The target is the arginine transporter from Thioclava atlantica.

Target sequence: MTFKTTLGLCAFAGAMAIASGASAGAIDSACQTSGRANDPGICSCIQQVADMTLSNRDQRRAASLFRDPEKAQDVRMSDRKSDADFWDRYKNFASTAEGFCNQ

Starting nanobody, numbered sequentially along the chain: QVQLQESGGGLVQAGGSLRLSCVASGRDFRITNAVWFRQAPGKERKFVAAISGGITNYAESVKGRFTISRDNAKNTVHLQMNSLKPEDTAVYYCHSSDSENGDYYWGKGTQVTVSS

Here is the predicted structure of the unmutated complex.
């Protein structure tokens, strides 16, 4: 009848510890793993910018560049038209994120 | 086919105001997110203002002077530009995207010229 029966771990307590893995998108996930999580709002803000400036396909490509900076340099230096077109869209995203999220 | 069309640019004296509009033409596209960019002669295109889901933000150089808004009934985005400076002289572009479709939409731009 008292709180001394605390050794009974209920399944309800385990269910209450559900980590909401509802990462909204690829940019947020890549941003979190890049060590920018000191500002708890920054990765979410950058993802919101990605939703305004990049298609879902381009967001996945951009996220891969966050994880691999050497690949980002390869895309930037590429002579292929499709890479140059992507890089232009990526620059629009980056410019917007800089202005929108560093306020 | 969806096209964005900017309007409201022109020549204005410093301290004046202009109101830009961006309207989507074509069926089945609703502007839910929009970004204004500007490009001065010989410079890279730069962010000016954005609206998404009622949340707005601005480049530091225009904050307090420019206001972005959306008129859902008219499928139009506006940029109210007050206290204009010669440094605001540029071609202004409206951009919107459909991230699910993978489509990007740009207007052709509207010239804003601010004279002293």
């Amino acid at each position: 009848m008292t709180f001394k029966t605390t050794l009974g771990l209920c399944a309800f307590a385990g269910a209450m510890a559900i980590a909401s893995g509802a990462s909204a998108g690829a940019i947020d996930s890549a941003c979190q793993t890049s060590g920018r999580a000191n500002d708890p709002g920054i990765c979410s803000c950058i993802q919101q910018v990605a939703d305004m400036t990049l298609s879902n396909r381009d967001q996945r490509r951009a996220a891969s560049l966050f994880r691999d900076p050497e690949k980002a340099q390869d895309v930037r230096m590429s002579d292929r038209k499709s890479d140059a077109d992507f890089w232009d869209r990526y620059k629009n995203f980056a410019s917007t994120a800089e202005g929108f999220c560093n306020q | 086919q969806v096209q964005l069309q900017e309007s409201g640019g022109g020549l204005v004296q410093a301290g004046g105001s202009l109101r830009l509009s961006c309207v989507a033409s074509g069926r089945d596209f609703r502007i839910t997110n929009a970004v204004w960019f500007r490009q001065a002669p010989g410079k890279e295109r730069k962010f000016v203002a954005a609206i998404s889901g009622g949340i707005t933000n601005y480049a530091e150089s225009v904050k307090g002077r420019f206001t972005i808004s959306r008129d859902n009934a008219k499928n139009t985005v506006h940029l109210q530009m007050n206290s204009l400076k010669p440094e605001d002289t540029a071609v202004y572009y409206c951009h919107s995207s459909d991230s699910e479709n993978g489509d990007y939409y740009w207007g052709k731009g509207t010239q804003v010229t601010v004279s002293s």

All structures and binding effects described here are computed predictions, not measurements.

The first candidate carries p.Ser97Phe in CDR3, which makes for a worse predicted binder against the target. The binder's Ser97 hydrogen-bonds to the backbone of target Met52. Phenylalanine gives up that bond to lie against target Met52, Thr53, Leu54 and Ser55, while binder Asn57 loses its bond to the backbone of target Phe100. The added packing apparently does not repay these losses, and the starting design remains the baseline.

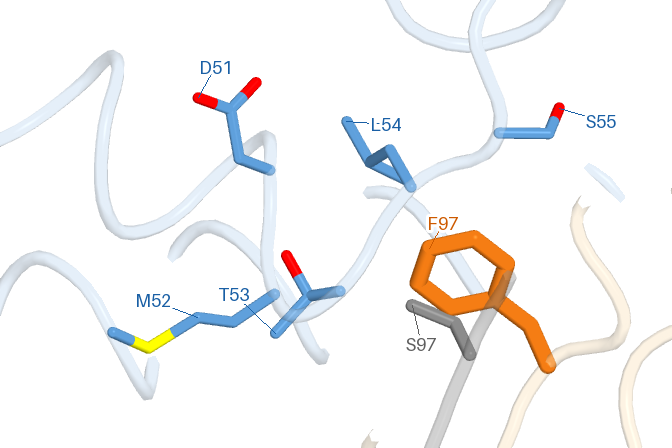
The p.Ser97Phe site beside target Asp51 through Ser55, with the old side chain in gray, the new one in orange and the target's residues in blue. The close-ups each come from a single predicted structure, whose polar contacts are dashed; the text follows the consensus of the predictions, so the two can differ.

In CDR2, p.Thr56Asn is a predicted gain for binding. Threonine and asparagine alike only graze target Phe100, so the contacts do not explain the improvement. Asn56 is carried forward in the new baseline.

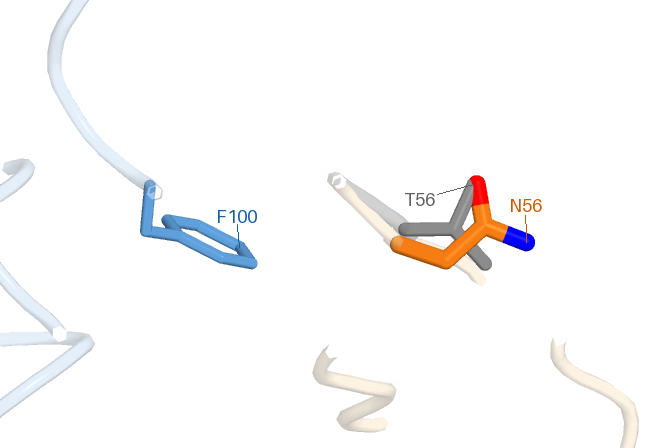
The p.Thr56Asn replacement beside target Phe100.

For the p.Ser52Leu variant, also in CDR2, the interface is modelled to bind better. Serine touches only target Met52, whereas leucine also reaches target Val49 and Phe100. Binder Val35 gains contact with target Thr96, though binder Ala50 and Tyr104 lose some packing. Leucine probably helps by covering a hydrophobic patch for which serine is too small and polar, and it joins the baseline.

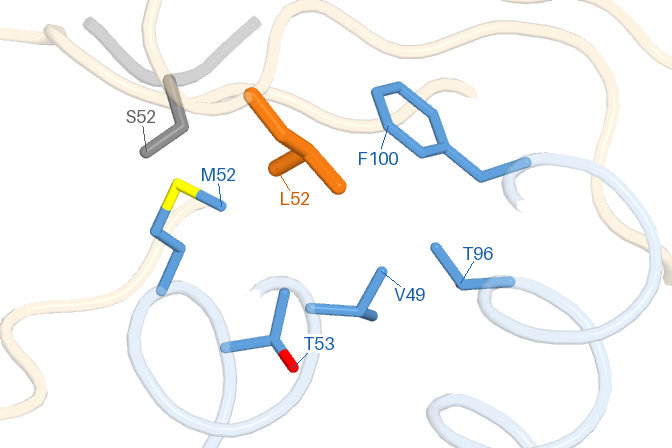
The p.Ser52Leu replacement among target Val49, Met52, Thr53, Thr96 and Phe100.

On this updated baseline, p.Ser97Phe makes for a worse computed binder. The backbone hydrogen bond to target Met52 again goes, and the ring now rests only on target Met52 and Thr53. CDR3 picks up other contacts, but the salt bridges from framework Glu44 and Arg45 to target Lys91 and Asp88 are lost. The ring may be fitting in at the expense of the framework's grip, and the baseline keeps serine.

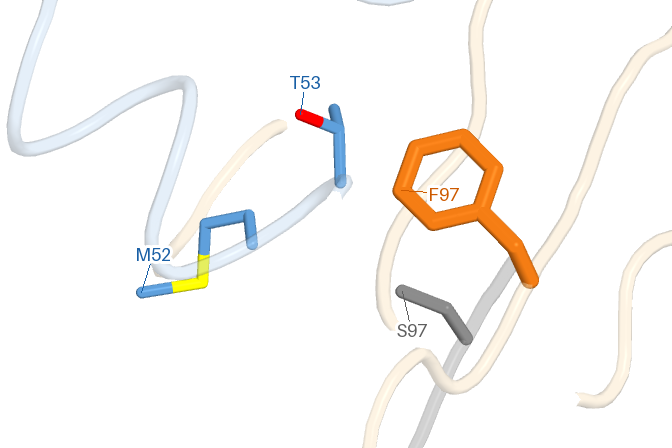
The p.Ser97Phe replacement with target Met52 and Thr53.

Pairing p.Asn57Arg in CDR2 with p.Ser97Phe is a gain for predicted binding. Arg57 keeps asparagine's packing on target Phe100 and Gln103, though not its backbone hydrogen bond, and Phe97 spans target Met52 through Ser55. Binder Leu52 now reaches target Thr53 and the backbone of binder Tyr58 bonds to target Gln103, while binder Phe47 leaves target Phe100. Since Phe97 alone is unfavorable on the same baseline, Arg57 makes the difference in this setting, although its effect without Phe97 is unknown. Both replacements enter the baseline.

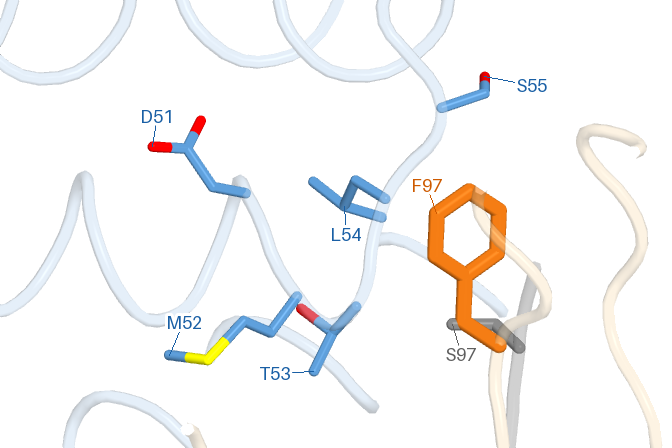
The p.Ser97Phe replacement of this pair, with target Asp51 through Ser55.

For the p.Ala50Phe variant in CDR2, the interface is predicted to bind far worse. The ring finds no partner beyond target Phe100, which alanine already touches. Meanwhile binder Asn33, Val35 and Leu52 lose their contacts with target Met52, Thr96 and Val49, respectively. This looks like crowding, with a bulky side chain holding its neighbors off the surface, and Ala50 stays.

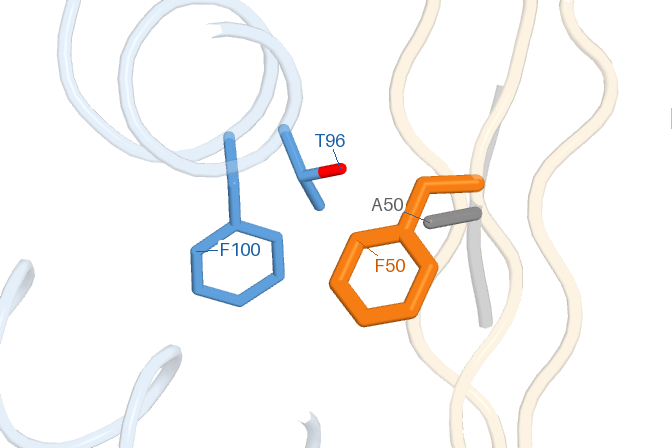
The p.Ala50Phe replacement with target Thr96 and Phe100.

Against the target, p.Tyr104Val in CDR3 makes for a much worse modelled binder. Tyrosine lies against target Leu54 and Arg89 and hydrogen-bonds to target Ser55 and Asp58. Valine scarcely reaches target Thr53 and Arg89, and binder Arg45 loses its hydrogen bond to target Asn92. A short, branched side chain seems unable to span this gap, so the baseline is unchanged.

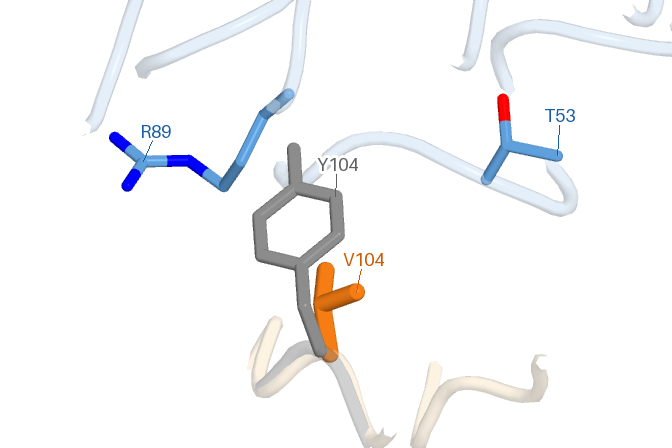
The p.Tyr104Val replacement with target Thr53 and Arg89, the old binder laid onto the new pose.

Together, p.Phe97Ser and p.Tyr104Gln are a computed loss for binding. Ser97 recovers the backbone bond to target Met52 but gives up the ring's broader coverage. Gln104 touches target Thr53 and Leu54, without tyrosine's hydrogen bonds or its contact with target Arg89. The cost cannot be assigned to either replacement alone, and neither is kept.

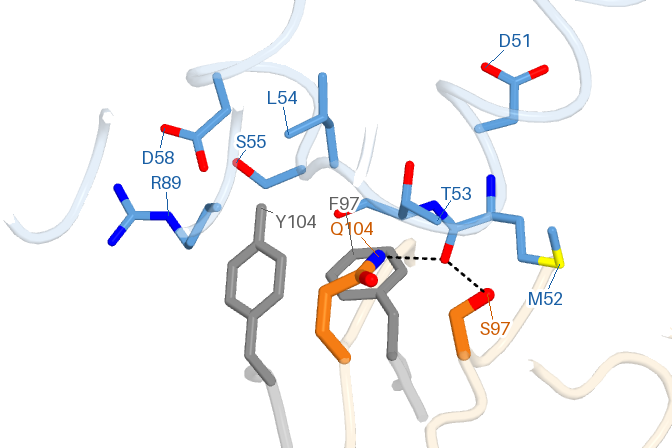
The p.Phe97Ser and p.Tyr104Gln replacements with target Asp51 through Ser55, Asp58 and Arg89.

For the p.Leu52Glu variant, the interface is expected to bind far worse. Leucine contacts target Val49, Met52, Thr53 and Phe100, of which glutamate retains only Met52. A carboxylate is costly to strip of water, and this largely nonpolar patch presumably offers little in return. The baseline keeps Leu52.

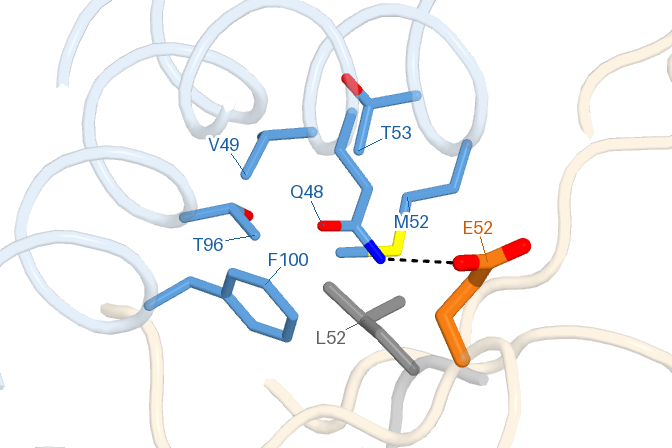
The p.Leu52Glu replacement among target Gln48, Val49, Met52, Thr53, Thr96 and Phe100.

Combining p.Val35Leu in CDR1 with p.Leu52Phe makes for a far worse predicted binder. In the baseline, Val35 rests on target Thr96 and Leu52 covers the patch around target Met52. The candidate cannot be placed reliably on the target, so its contacts are unknown. Enlarging both side chains may overfill the interface, but neither can be singled out, and both are dropped.

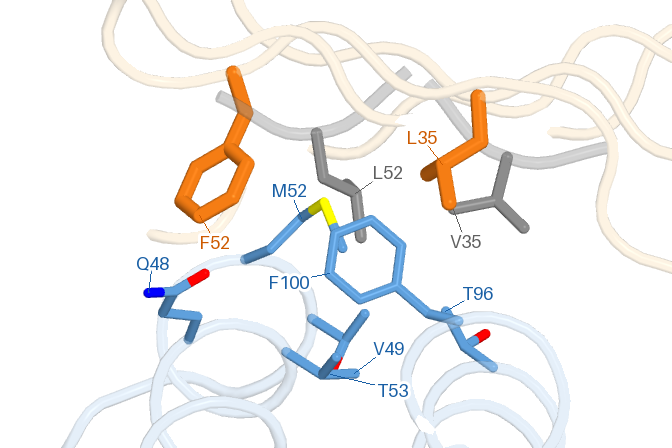
The p.Val35Leu and p.Leu52Phe replacements with target Gln48, Val49, Met52, Thr53, Thr96 and Phe100.

The single replacement p.Leu52Tyr is a large loss for modelled binding. Despite its size, tyrosine touches only target Met52, giving up target Val49, Thr53 and Phe100. Binder Asn33 also leaves target Met52, and binder Lys63 loses its bond to target Gln103. A long, flat ring probably cannot settle where leucine's branched tip does, and the baseline stands.

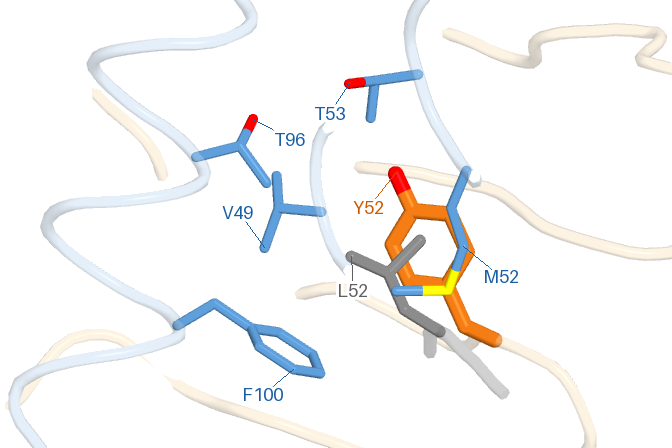
The p.Leu52Tyr replacement among target Val49, Met52, Thr53, Thr96 and Phe100.

For the candidate with p.Leu52Glu and p.Arg57Thr, the interface is computed to bind far worse. The pair removes the leucine from the hydrophobic patch and the arginine that lies on target Phe100 and Gln103, and no trustworthy arrangement of the complex emerges. Glu52 is already very damaging alone, so the part played by Thr57 is unclear. Neither is carried forward.

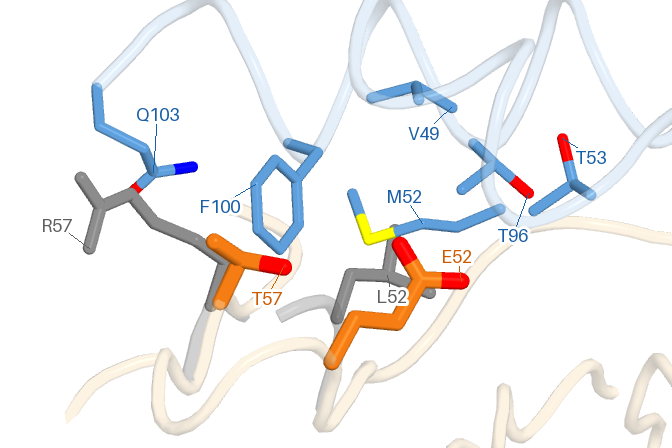
The p.Leu52Glu and p.Arg57Thr variant laid onto the earlier design's pose, with target Val49, Met52, Thr53, Thr96, Phe100 and Gln103.

Against the target, p.Tyr104His makes for an essentially unchanged binder in the prediction. Histidine keeps the packing on target Arg89 but loses target Leu54 and the hydrogen bonds to target Ser55 and Asp58. Set beside valine and glutamine, this suggests that a ring against that arginine matters more than those bonds do. With no clear gain, Tyr104 stays in the baseline.

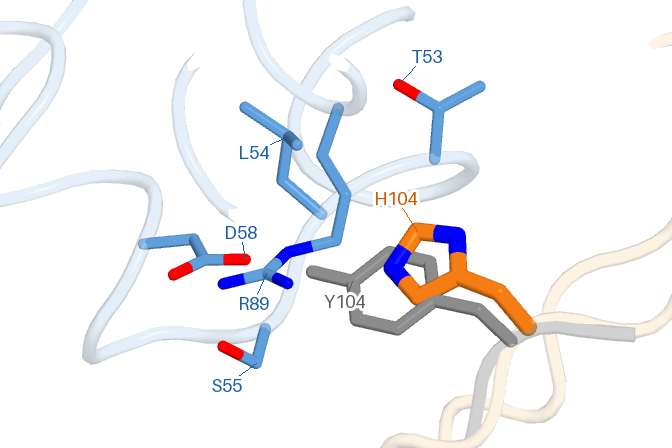
The p.Tyr104His replacement with target Thr53, Leu54, Ser55, Asp58 and Arg89.

Back in CDR2, p.Leu52Val is a large predicted loss for binding. The modelled placement is too uncertain to read contacts from. Valine is hydrophobic but shorter than leucine, so it may lack the reach to bridge target Val49, Met52 and Phe100. Leucine is retained.

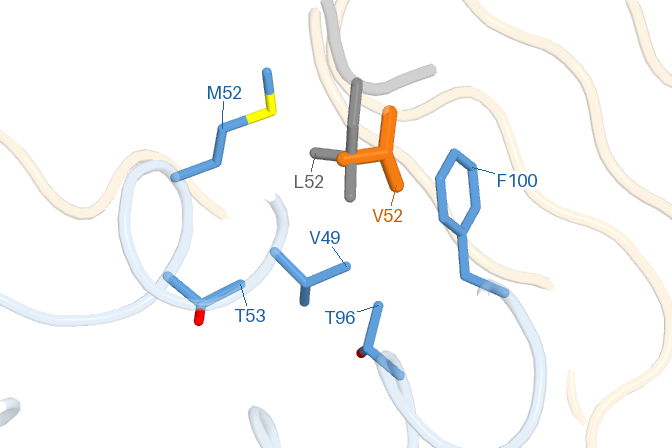
The p.Leu52Val replacement with target Val49, Met52, Thr53, Thr96 and Phe100.

For the p.Phe97Met variant, the interface is expected to bind about the same. Methionine preserves the contacts with target Met52, Thr53 and Leu54, and binder Tyr104 takes over the packing on target Ser55. A flexible hydrophobic chain can apparently stand in for the ring, though the baseline keeps Phe97.

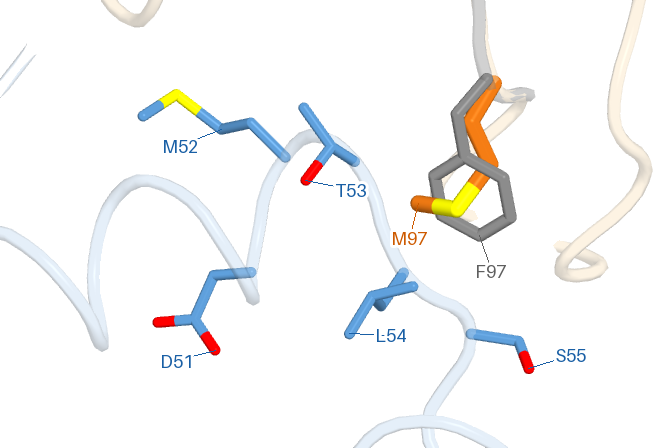
The p.Phe97Met replacement beside target Asp51 through Ser55.

At the same position, p.Phe97Glu makes for a much worse computed binder. Where phenylalanine covers target Met52 through Ser55, glutamate only brushes that methionine. Because the similarly sized Met97 is tolerated, charge is the likelier problem, perhaps aggravated by nearby target Asp51. The replacement is not kept.

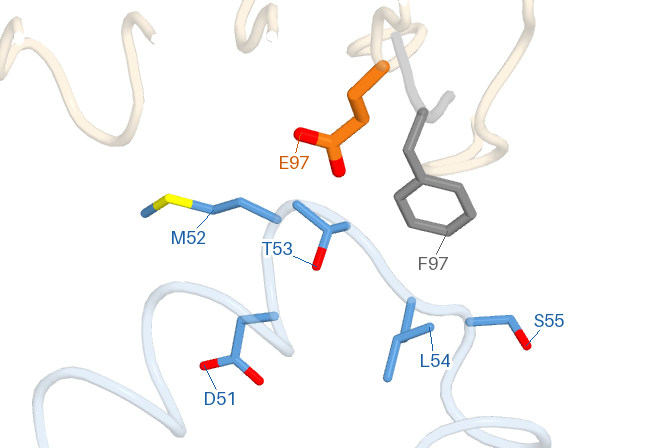
The p.Phe97Glu replacement beside target Asp51 through Ser55.

The best design overall carries p.Ser52Leu, p.Thr56Asn, p.Asn57Arg and p.Ser97Phe. It is predicted to bind far better than the starting nanobody, and its interface is modelled with confidence.

Final sequence: QVQLQESGGGLVQAGGSLRLSCVASGRDFRITNAVWFRQAPGKERKFVAAILGGINRYAESVKGRFTISRDNAKNTVHLQMNSLKPEDTAVYYCHSFDSENGDYYWGKGTQVTVSS

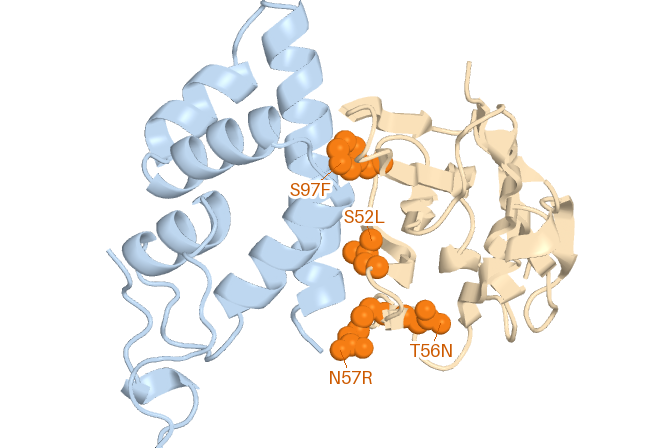
The whole final complex, with the target in pale blue, the binder in pale orange and the side chains that differ from the start as orange spheres.

The predictions favor a binder that covers target Val49, Met52, Thr53 and Phe100 with closely fitted hydrophobic side chains. Binder position 52 is especially selective, preferring leucine to smaller, aromatic or acidic alternatives, and position 50 does better as alanine than as a ring. In CDR2, Asn56 is also favored, for reasons the contacts leave open, as is Arg57 against target Phe100 and Gln103 when paired with Phe97.

In CDR3, position 97 accepts phenylalanine or methionine with Arg57 present, whereas serine is preferred to phenylalanine without it. Position 104 favors a ring, tyrosine or histidine, that reaches target Arg89. The framework completes the modelled interface, with Glu44 and Arg45 pairing with target Lys91 and Asp88, Phe37 and Trp106 against target Asn92, and Phe47 along target Ser95, Thr96 and Gly99, though none of these binder residues is varied here. The predictions argue most strongly against glutamate at binder position 52 or 97, aromatic bulk at 50 or 52, and shortening 52 or 104 to valine.